# Fitting a minibinder to ribosomal protein bS6

The surface this binder covers is a sheet of strands and their neighbouring loops, where hydrophobic and aromatic side chains lie among arginines. It belongs to small ribosomal subunit protein bS6 from a Chloroflexota bacterium.

Target sequence: MVVLDPNLDDAAIEAMNTRIQTLVTQRGGTIESVDAWGRRRLAYPIGRFRDGVYVLTRLRLPPGATVEIERALKLTESIIRHLLVRAVGLTPAPAAAASQE

The starting binder, 80 residues long: SPELEFIEDFLEMLKNSGSKKLRREAEKFVKEVKGMSELDMLKTYKRFFENLLKKYPNSPIVDDIKLMVDVANIALDKLQ

Computed backbone of the complex, before any changes:
Amino acid sequence: MVVLDPNLDDAAIEAMNTRIQTLVTQRGGTIESVDAWGRRRLAYPIGRFRDGVYVLTRLRLPPGATVEIERALKLTESIIRHLLVRAVGLTPAPAAAASQE
Amino acid sequence: SPELEFIEDFLEMLKNSGSKKLRREAEKFVKEVKGMSELDMLKTYKRFFENLLKKYPNSPIVDDIKLMVDVANIALDKLQ
């Protein structure tokens, strides 16, 4: 899940989605789906932001790629919040099961 | 719903990699929501996360818990 800067226009949102997908595929991952949940009011403000643009990306990652993806998301200014969560029905490679990924 | 699935995946992650206190809270809570409707589960999850924010305001995962409240609100808006 990523929460984007609410001031991005539709073209900038699409460019960000493409950038995230490229980031994932360059690290041997695959994109299962991209679901735009839309522009929503935050229950708890993030700095100056009172709203965010919510995008759920379902993906598969090889072992060890999660750390690299996390770092790249943290460095991206237009991503005001991110969270990678392991999907129960899409369990990654067994080596990842013993760590927080 | 995809929102509910995301919340439940987060709770599973919390049960496996959270602090002992957070893990215990998550395990107890998952038992409480068994058998509820999706609407009732989402309301209960929202309240659970709001209470966690009050109880553990300095948790390293406080921002992730805040995101769960937002996800629950998105799902509730669709159902109501």
């Amino acid at each position: 899940m990523v929460v984007l800067d609410p001031n991005l226009d539709d073209a900038a949102i699409e460019a960000m989605n493409t950038r995230i997908q490229t980031l994932v595929t360059q690290r041997g991952g695959t994109i299962e789906s991209v679901d735009a949940w839309g522009r929503r009011r935050l229950a708890y403000p993030i700095g100056r932001f009172r709203d965010g643009v919510y995008v759920l990306t379902r993906l598969r990652l090889p072992p060890g790629a999660t750390v690299e993806i996390e770092r790249a998301l943290k460095l991206t200014e237009s991503i005001i919040r991110h969270l990678l969560v392991r999907a129960v029905g899409l369990t990654p490679a067994p080596a990842a099961a013993a760590s927080q990924e | 719903s995809p929102e509910l699935e995301f919340i439940e995946d987060f709770l599973e992650m919390l049960k496996n990699s959270g602090s002992k206190k957070l893990r215990r809270e998550a395990e107890k809570f998952v038992k409480e929501v068994k058998g509820m409707s999706e609407l009732d589960m989402l309301k209960t999850y929202k309240r659970f996360f709001e209470n966690l924010l009050k109880k553990y305001p300095n948790s390293p995962i406080v921002d992730d818990i805040k995101l769960m409240v937002d996800v629950a609100n998105i799902a509730l808006d669709k159902l109501q």

Every structure and outcome here comes from computational prediction, with nothing measured in a laboratory. Each candidate is built from and compared with the reference, the best design so far.

## Candidate 1

Asp63, in binder helix 4, rests against target Arg81 and forms a salt bridge with it. How does glutamate in place of Asp63 alter the interaction?

The predicted interaction is essentially unaltered, so aspartate stays. Glu63 keeps the bridge, suggesting that either acid can reach.

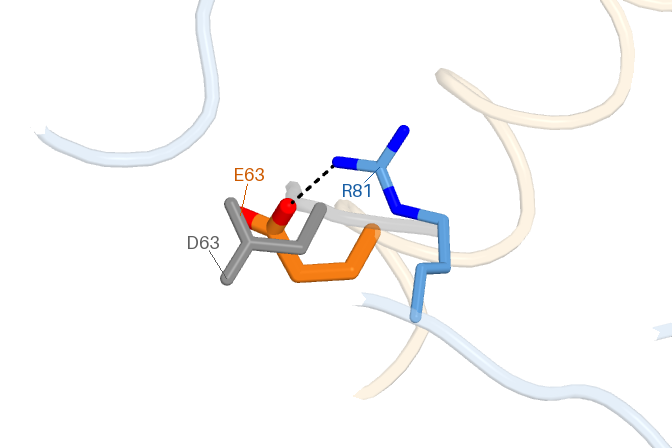
Glutamate (orange) in place of Asp63 (gray), with target Arg81 (blue). Dashes in these pictures mark polar contacts in a single prediction; only those that persist from model to model count as bonds in the text.

## Candidate 2

In helix 1, Glu3 lies against target Trp37, while Met13 only grazes target Leu83, Leu84 and Val85. How do proline in place of Glu3 and arginine in place of Met13 change binding?

They boost predicted binding, and both carry forward. Pro3 still meets Trp37, while Arg13 lies against Val85 and hydrogen-bonds to the Leu84 backbone. Binder Asp77 also gains a salt bridge to target Arg40. The new hydrogen bond may anchor the helix, but neither substitution is tested alone.

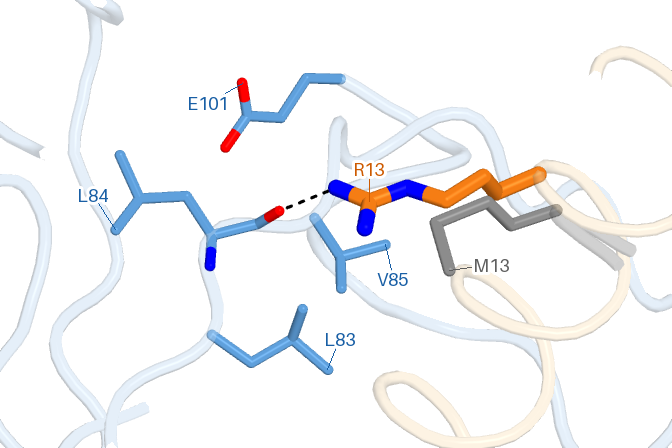
Arginine in place of Met13, with target Leu83, Leu84 and Val85.

## Candidate 3

Lys78, in helix 4, skims target Trp37 and Arg40. If built, would a binder with aspartate in place of Lys78 beat the reference?

Most likely yes, by prediction, and it becomes the reference. Asp78 takes over the Arg40 salt bridge from binder Asp77. Replacing a positive charge with a negative one beside an arginine plausibly explains the gain.

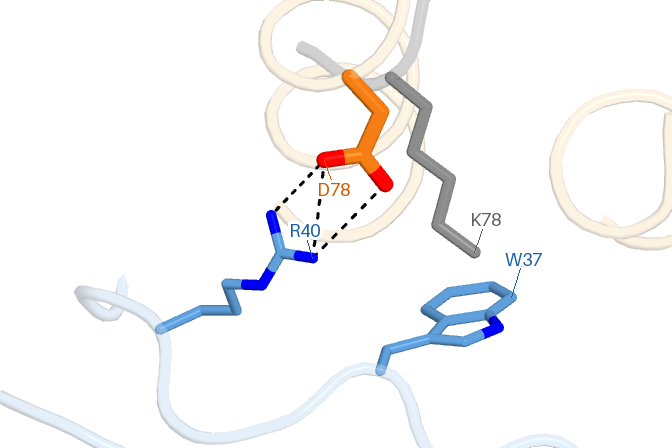
Aspartate in place of Lys78, with target Trp37 and Arg40.

## Candidate 4

Asp9, in helix 1, touches target Val85, Arg86 and Ala87 and hydrogen-bonds to the Val88 backbone. Is leucine in place of Asp9 a gain-of-affinity substitution?

No, it reduces predicted affinity. Leu9 contacts Ala87 and Val88, while binder Glu12 loses Val88. The likely cost is the hydrogen bond, which leucine's side chain cannot make.

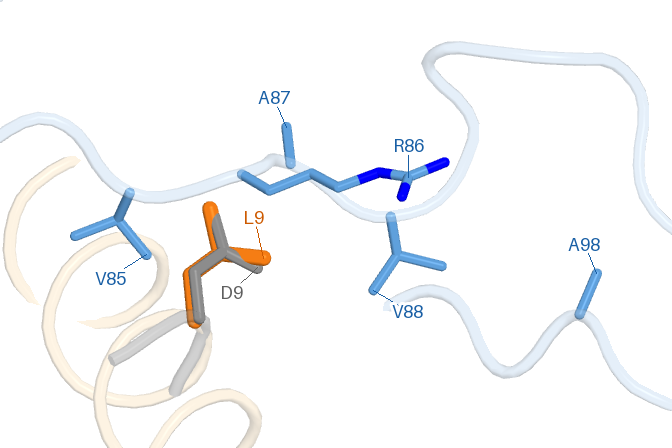
Leucine in place of Asp9, with target Val85 through Val88.

## Candidate 5

In helix 4, Asp63 pairs with target Arg81 and Met68 hardly reaches target Leu83. What would happen with tyrosine in place of Asp63 and valine in place of Met68?

Binding is predicted to weaken sharply. Tyr63 leans on Arg81 without a salt bridge, Val68 stays marginal, and binder Leu67 loses target Tyr54. Tyrosine's bulk or valine's poor fit in helices could be responsible.

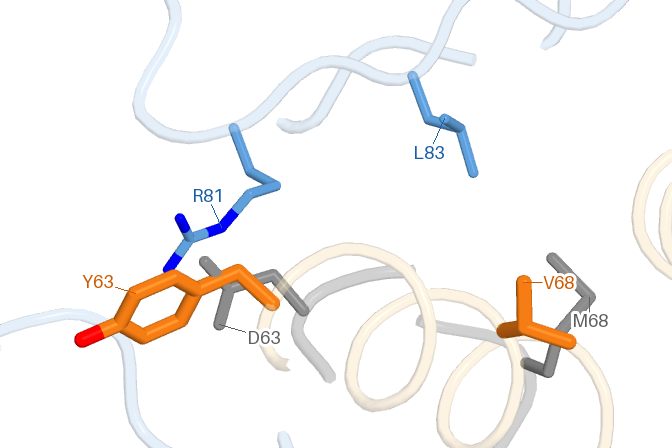
Tyrosine in place of Asp63 and valine in place of Met68, with target Arg81 and Leu83.

## Candidate 6

How does glycine in place of Asp63, the salt-bridge partner of target Arg81, alter the interaction?

The modelled interaction is about as strong, and the reference stands. Gly63 scarcely meets Arg81, so this bridge appears dispensable.

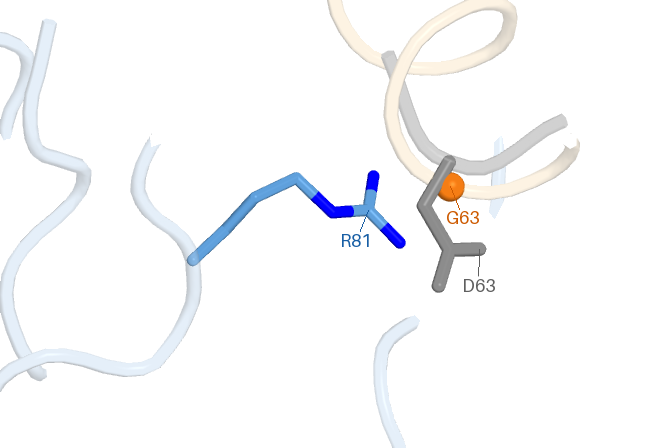
Glycine in place of Asp63, with target Arg81.

## Candidate 7

Leu67, in helix 4, nestles among target Met1, Tyr54, Arg81 and Leu83. How does arginine in place of Leu67 change binding?

It erodes predicted binding. Arg67 hydrogen-bonds to target Tyr54 and the Tyr44 backbone, but leaves Leu83 and sits near the like charge of Arg81. Repulsion and lost hydrophobic contact probably outweigh the new bonds.

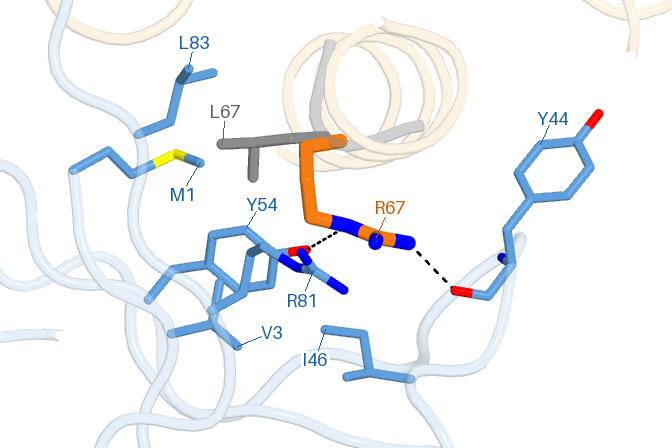
Arginine in place of Leu67, with target Met1, Tyr44, Tyr54, Arg81 and Leu83.

## Candidate 8

Ile74, in helix 4, contacts target Trp37, Arg40 and Tyr54. Would a binder with tyrosine in place of Ile74 outdo the reference?

Probably not; it is predicted to fall short. Tyr74 keeps Trp37 and Arg40, but both it and binder Leu67 lose Tyr54, and the Arg40 bridge shifts from binder Asp78 to Asp77. The ring may be too large to seat well.

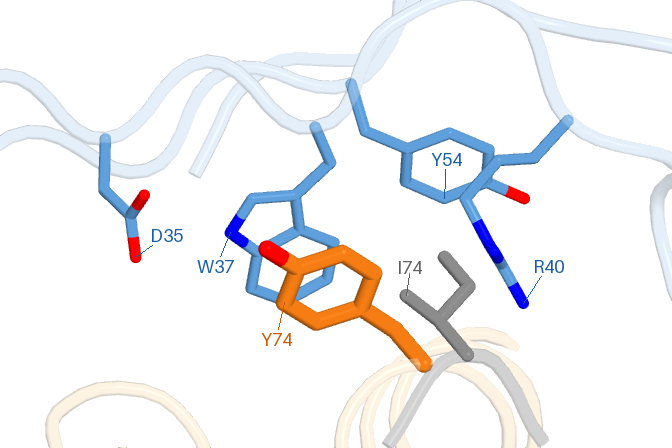
Tyrosine in place of Ile74, with target Trp37, Arg40 and Tyr54.

## Candidate 9

Glu5, in helix 1, forms a salt bridge with target Arg58, as Asp78 does with target Arg40. Do alanine in place of Glu5 and tyrosine in place of Asp78 raise affinity?

No, computed affinity drops steeply. Ala5 has no lasting contact and Tyr78 only brushes the target, although binder Asp77 picks up Arg40. Removing both acids probably hurts, but their shares cannot be separated.

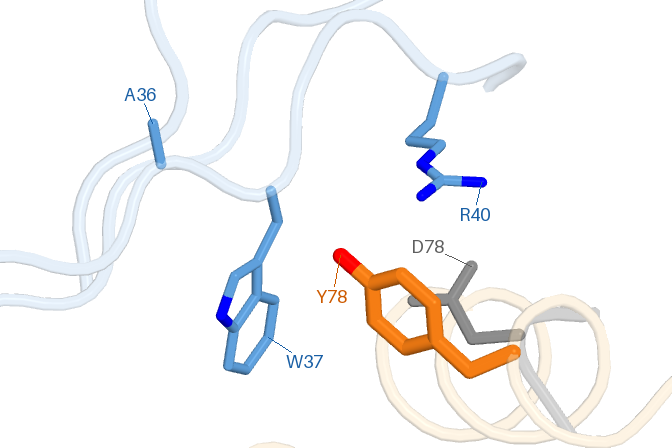
Tyrosine in place of Asp78, with target Ala36, Trp37 and Arg40.

## Candidate 10

Suppose the binder had valine in place of Ile74, which touches target Trp37, Arg40 and Tyr54. What would happen to binding?

It is expected to weaken. Val74 keeps Trp37 and Arg40 but loses Tyr54, as does binder Leu67. With both a smaller and a larger residue falling short, isoleucine's shape seems to matter.

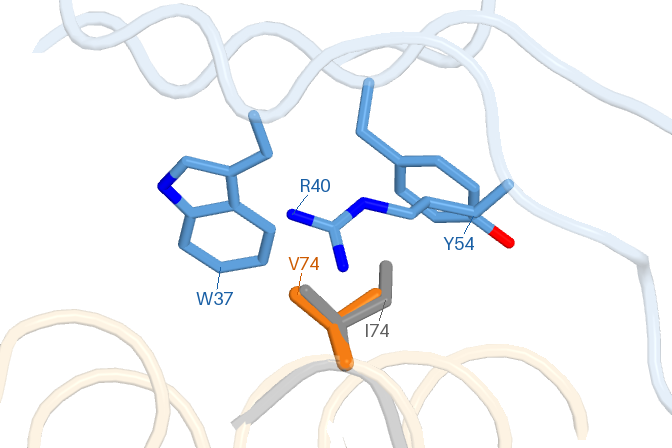
Valine in place of Ile74, with target Trp37, Arg40 and Tyr54.

## Candidate 11

In helix 1, Phe10 rests on target Leu83 and Glu12 on target Val88. How do methionine in place of Phe10 and glutamine in place of Glu12 alter the interaction?

The predicted interaction is diminished. Gln12 keeps Val88, whereas Met10 only skims target Leu83 and Val85. Losing the ring's contact is a plausible cause, though glutamine may contribute.

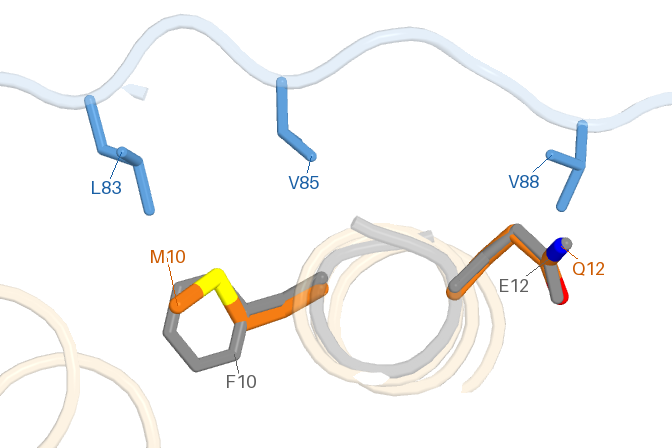
Methionine in place of Phe10 and glutamine in place of Glu12, with target Leu83, Val85 and Val88.

## Candidate 12

Binder Arg13 engages target Val85 and the Leu84 backbone, while Asp63 pairs with target Arg81. What do histidine in place of Arg13 and lysine in place of Asp63 do to binding?

They erode modelled binding. His13 loses the hydrogen bond, Lys63 hardly meets Arg81, and binder Asp9 slips off target Val85 and Arg86. Since glycine is tolerated at 63, suspicion falls on histidine, but lysine's positive charge could also hurt.

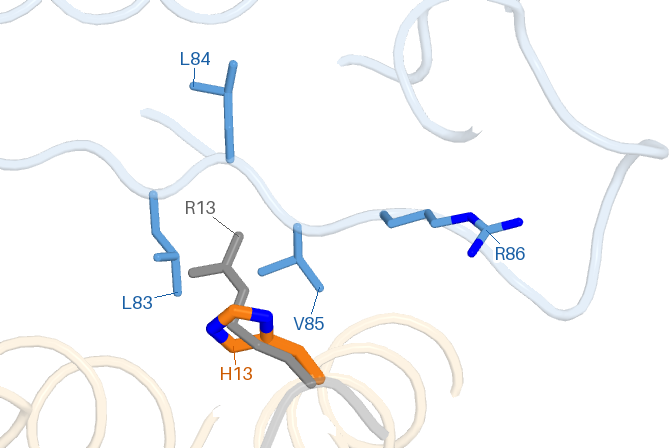
Histidine in place of Arg13, with target Leu83 through Arg86.

## Candidate 13

In helix 4, Leu67 meets target Met1, Tyr54, Arg81 and Leu83, and Val69 meets target Tyr44. Would phenylalanine in place of Leu67, with isoleucine in place of Val69, beat the reference?

Probably not; the prediction falls far short. Phe67 adds target Val3 and His82, and Ile69 keeps Tyr44. However, binder Asp63 loses its bridge and binder Asp70 no longer rests against Tyr54. Extra bulk at either position may unseat neighbouring residues.

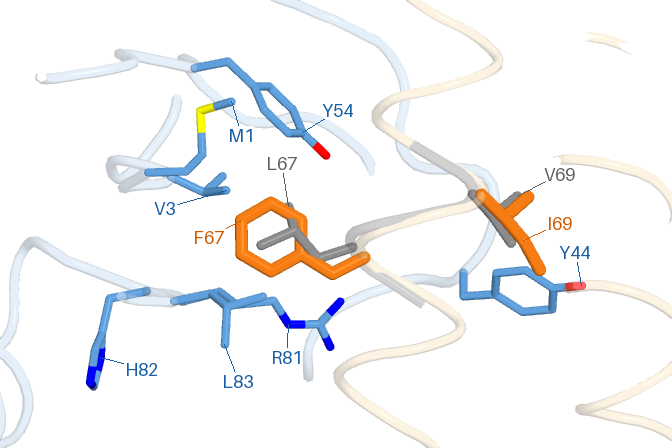
Phenylalanine in place of Leu67 and isoleucine in place of Val69, with target Val3, Tyr44, Tyr54, Arg81 and His82.

## Candidate 14

Binder Asp78 pairs with target Arg40. Is glutamate in place of Asp78 a gain-of-affinity substitution?

No, predicted affinity declines. Glu78 keeps the salt bridge, so the contacts do not explain the loss.

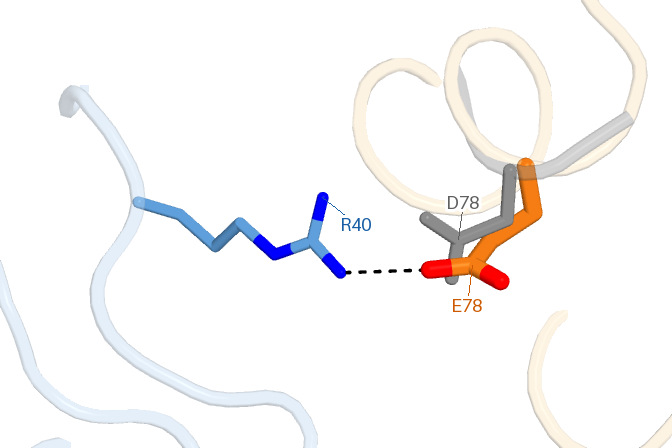
Glutamate in place of Asp78, with target Arg40.

## Candidate 15

Suppose the binder had aspartate in place of Glu5, the partner of target Arg58. What would happen to binding?

Little change is predicted, and glutamate stays. The shorter Asp5 makes no persistent target contact, suggesting that this bridge contributes little.

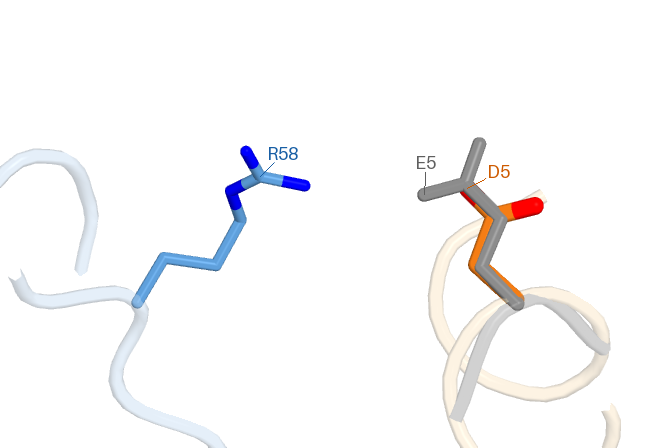
Aspartate in place of Glu5, with target Arg58.

## Candidate 16

Phe6, in helix 1, covers target Met1, Leu56, Leu83 and Val85. How does arginine in place of Phe6 alter the interaction?

The computed interaction is diminished. Arg6 retains only Leu56 and approaches target Arg58, while binder Phe10 loses Leu83. A positive charge probably suits neither the hydrophobic patch nor the arginine beside it.

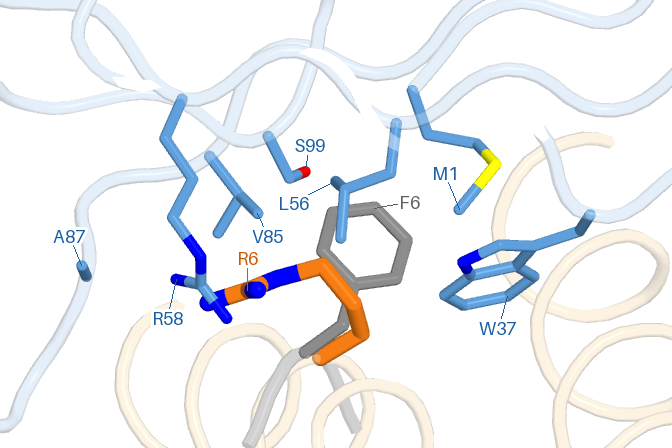
Arginine in place of Phe6, with target Met1, Leu56, Arg58 and Val85.

## Candidate 17

How does proline in place of Asp78, which bridges to target Arg40, change binding?

It lowers predicted binding. Pro78 makes no sustained target contact. The missing charge is a likely cause, and proline may also disturb the end of helix 4.

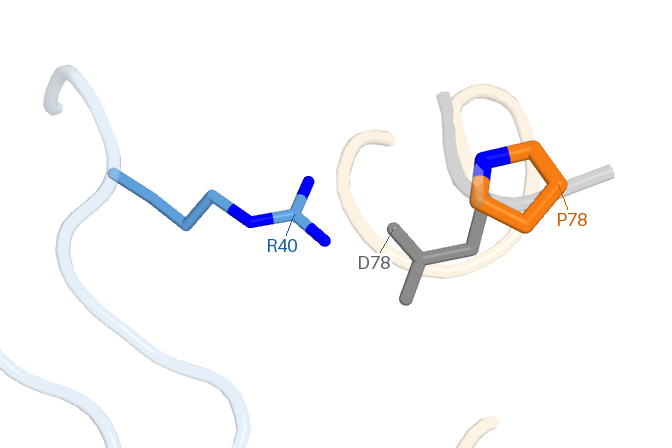
Proline in place of Asp78, with target Arg40.

## Which design comes out best?

Candidate 3 does, carrying proline in place of Glu3, arginine in place of Met13 and aspartate in place of Lys78. It is predicted to bind far better than the start, with a confidently modelled interface.

Final sequence: SPPLEFIEDFLERLKNSGSKKLRREAEKFVKEVKGMSELDMLKTYKRFFENLLKKYPNSPIVDDIKLMVDVANIALDDLQ

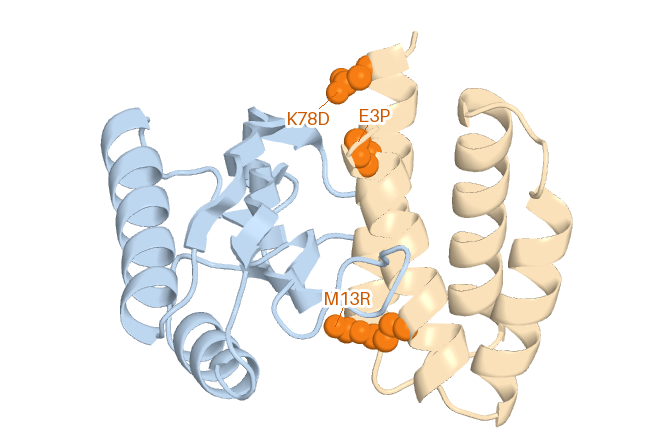
The final complex, with the target pale blue, the binder pale orange and the side chains that differ from the start as orange spheres.

## What does this target want from a binder?

The predictions favor a closely fitted hydrophobic centre on helices 1 and 4: binder Phe6, Leu67 and probably Phe10 around target Leu83, and Ile74 against target Trp37 and Tyr54.

Around that centre, they favor hydrogen bonds to the target backbone from Asp9 and probably Arg13, and aspartate specifically at binder position 78, facing target Arg40. The salt bridges from binder positions 5 and 63 each appear optional.

They disfavor arginine at binder positions 6 and 67, leucine at 9, and valine or tyrosine at 74. Enlarging 67 and 69 together also fares poorly, even though it reaches more of the target.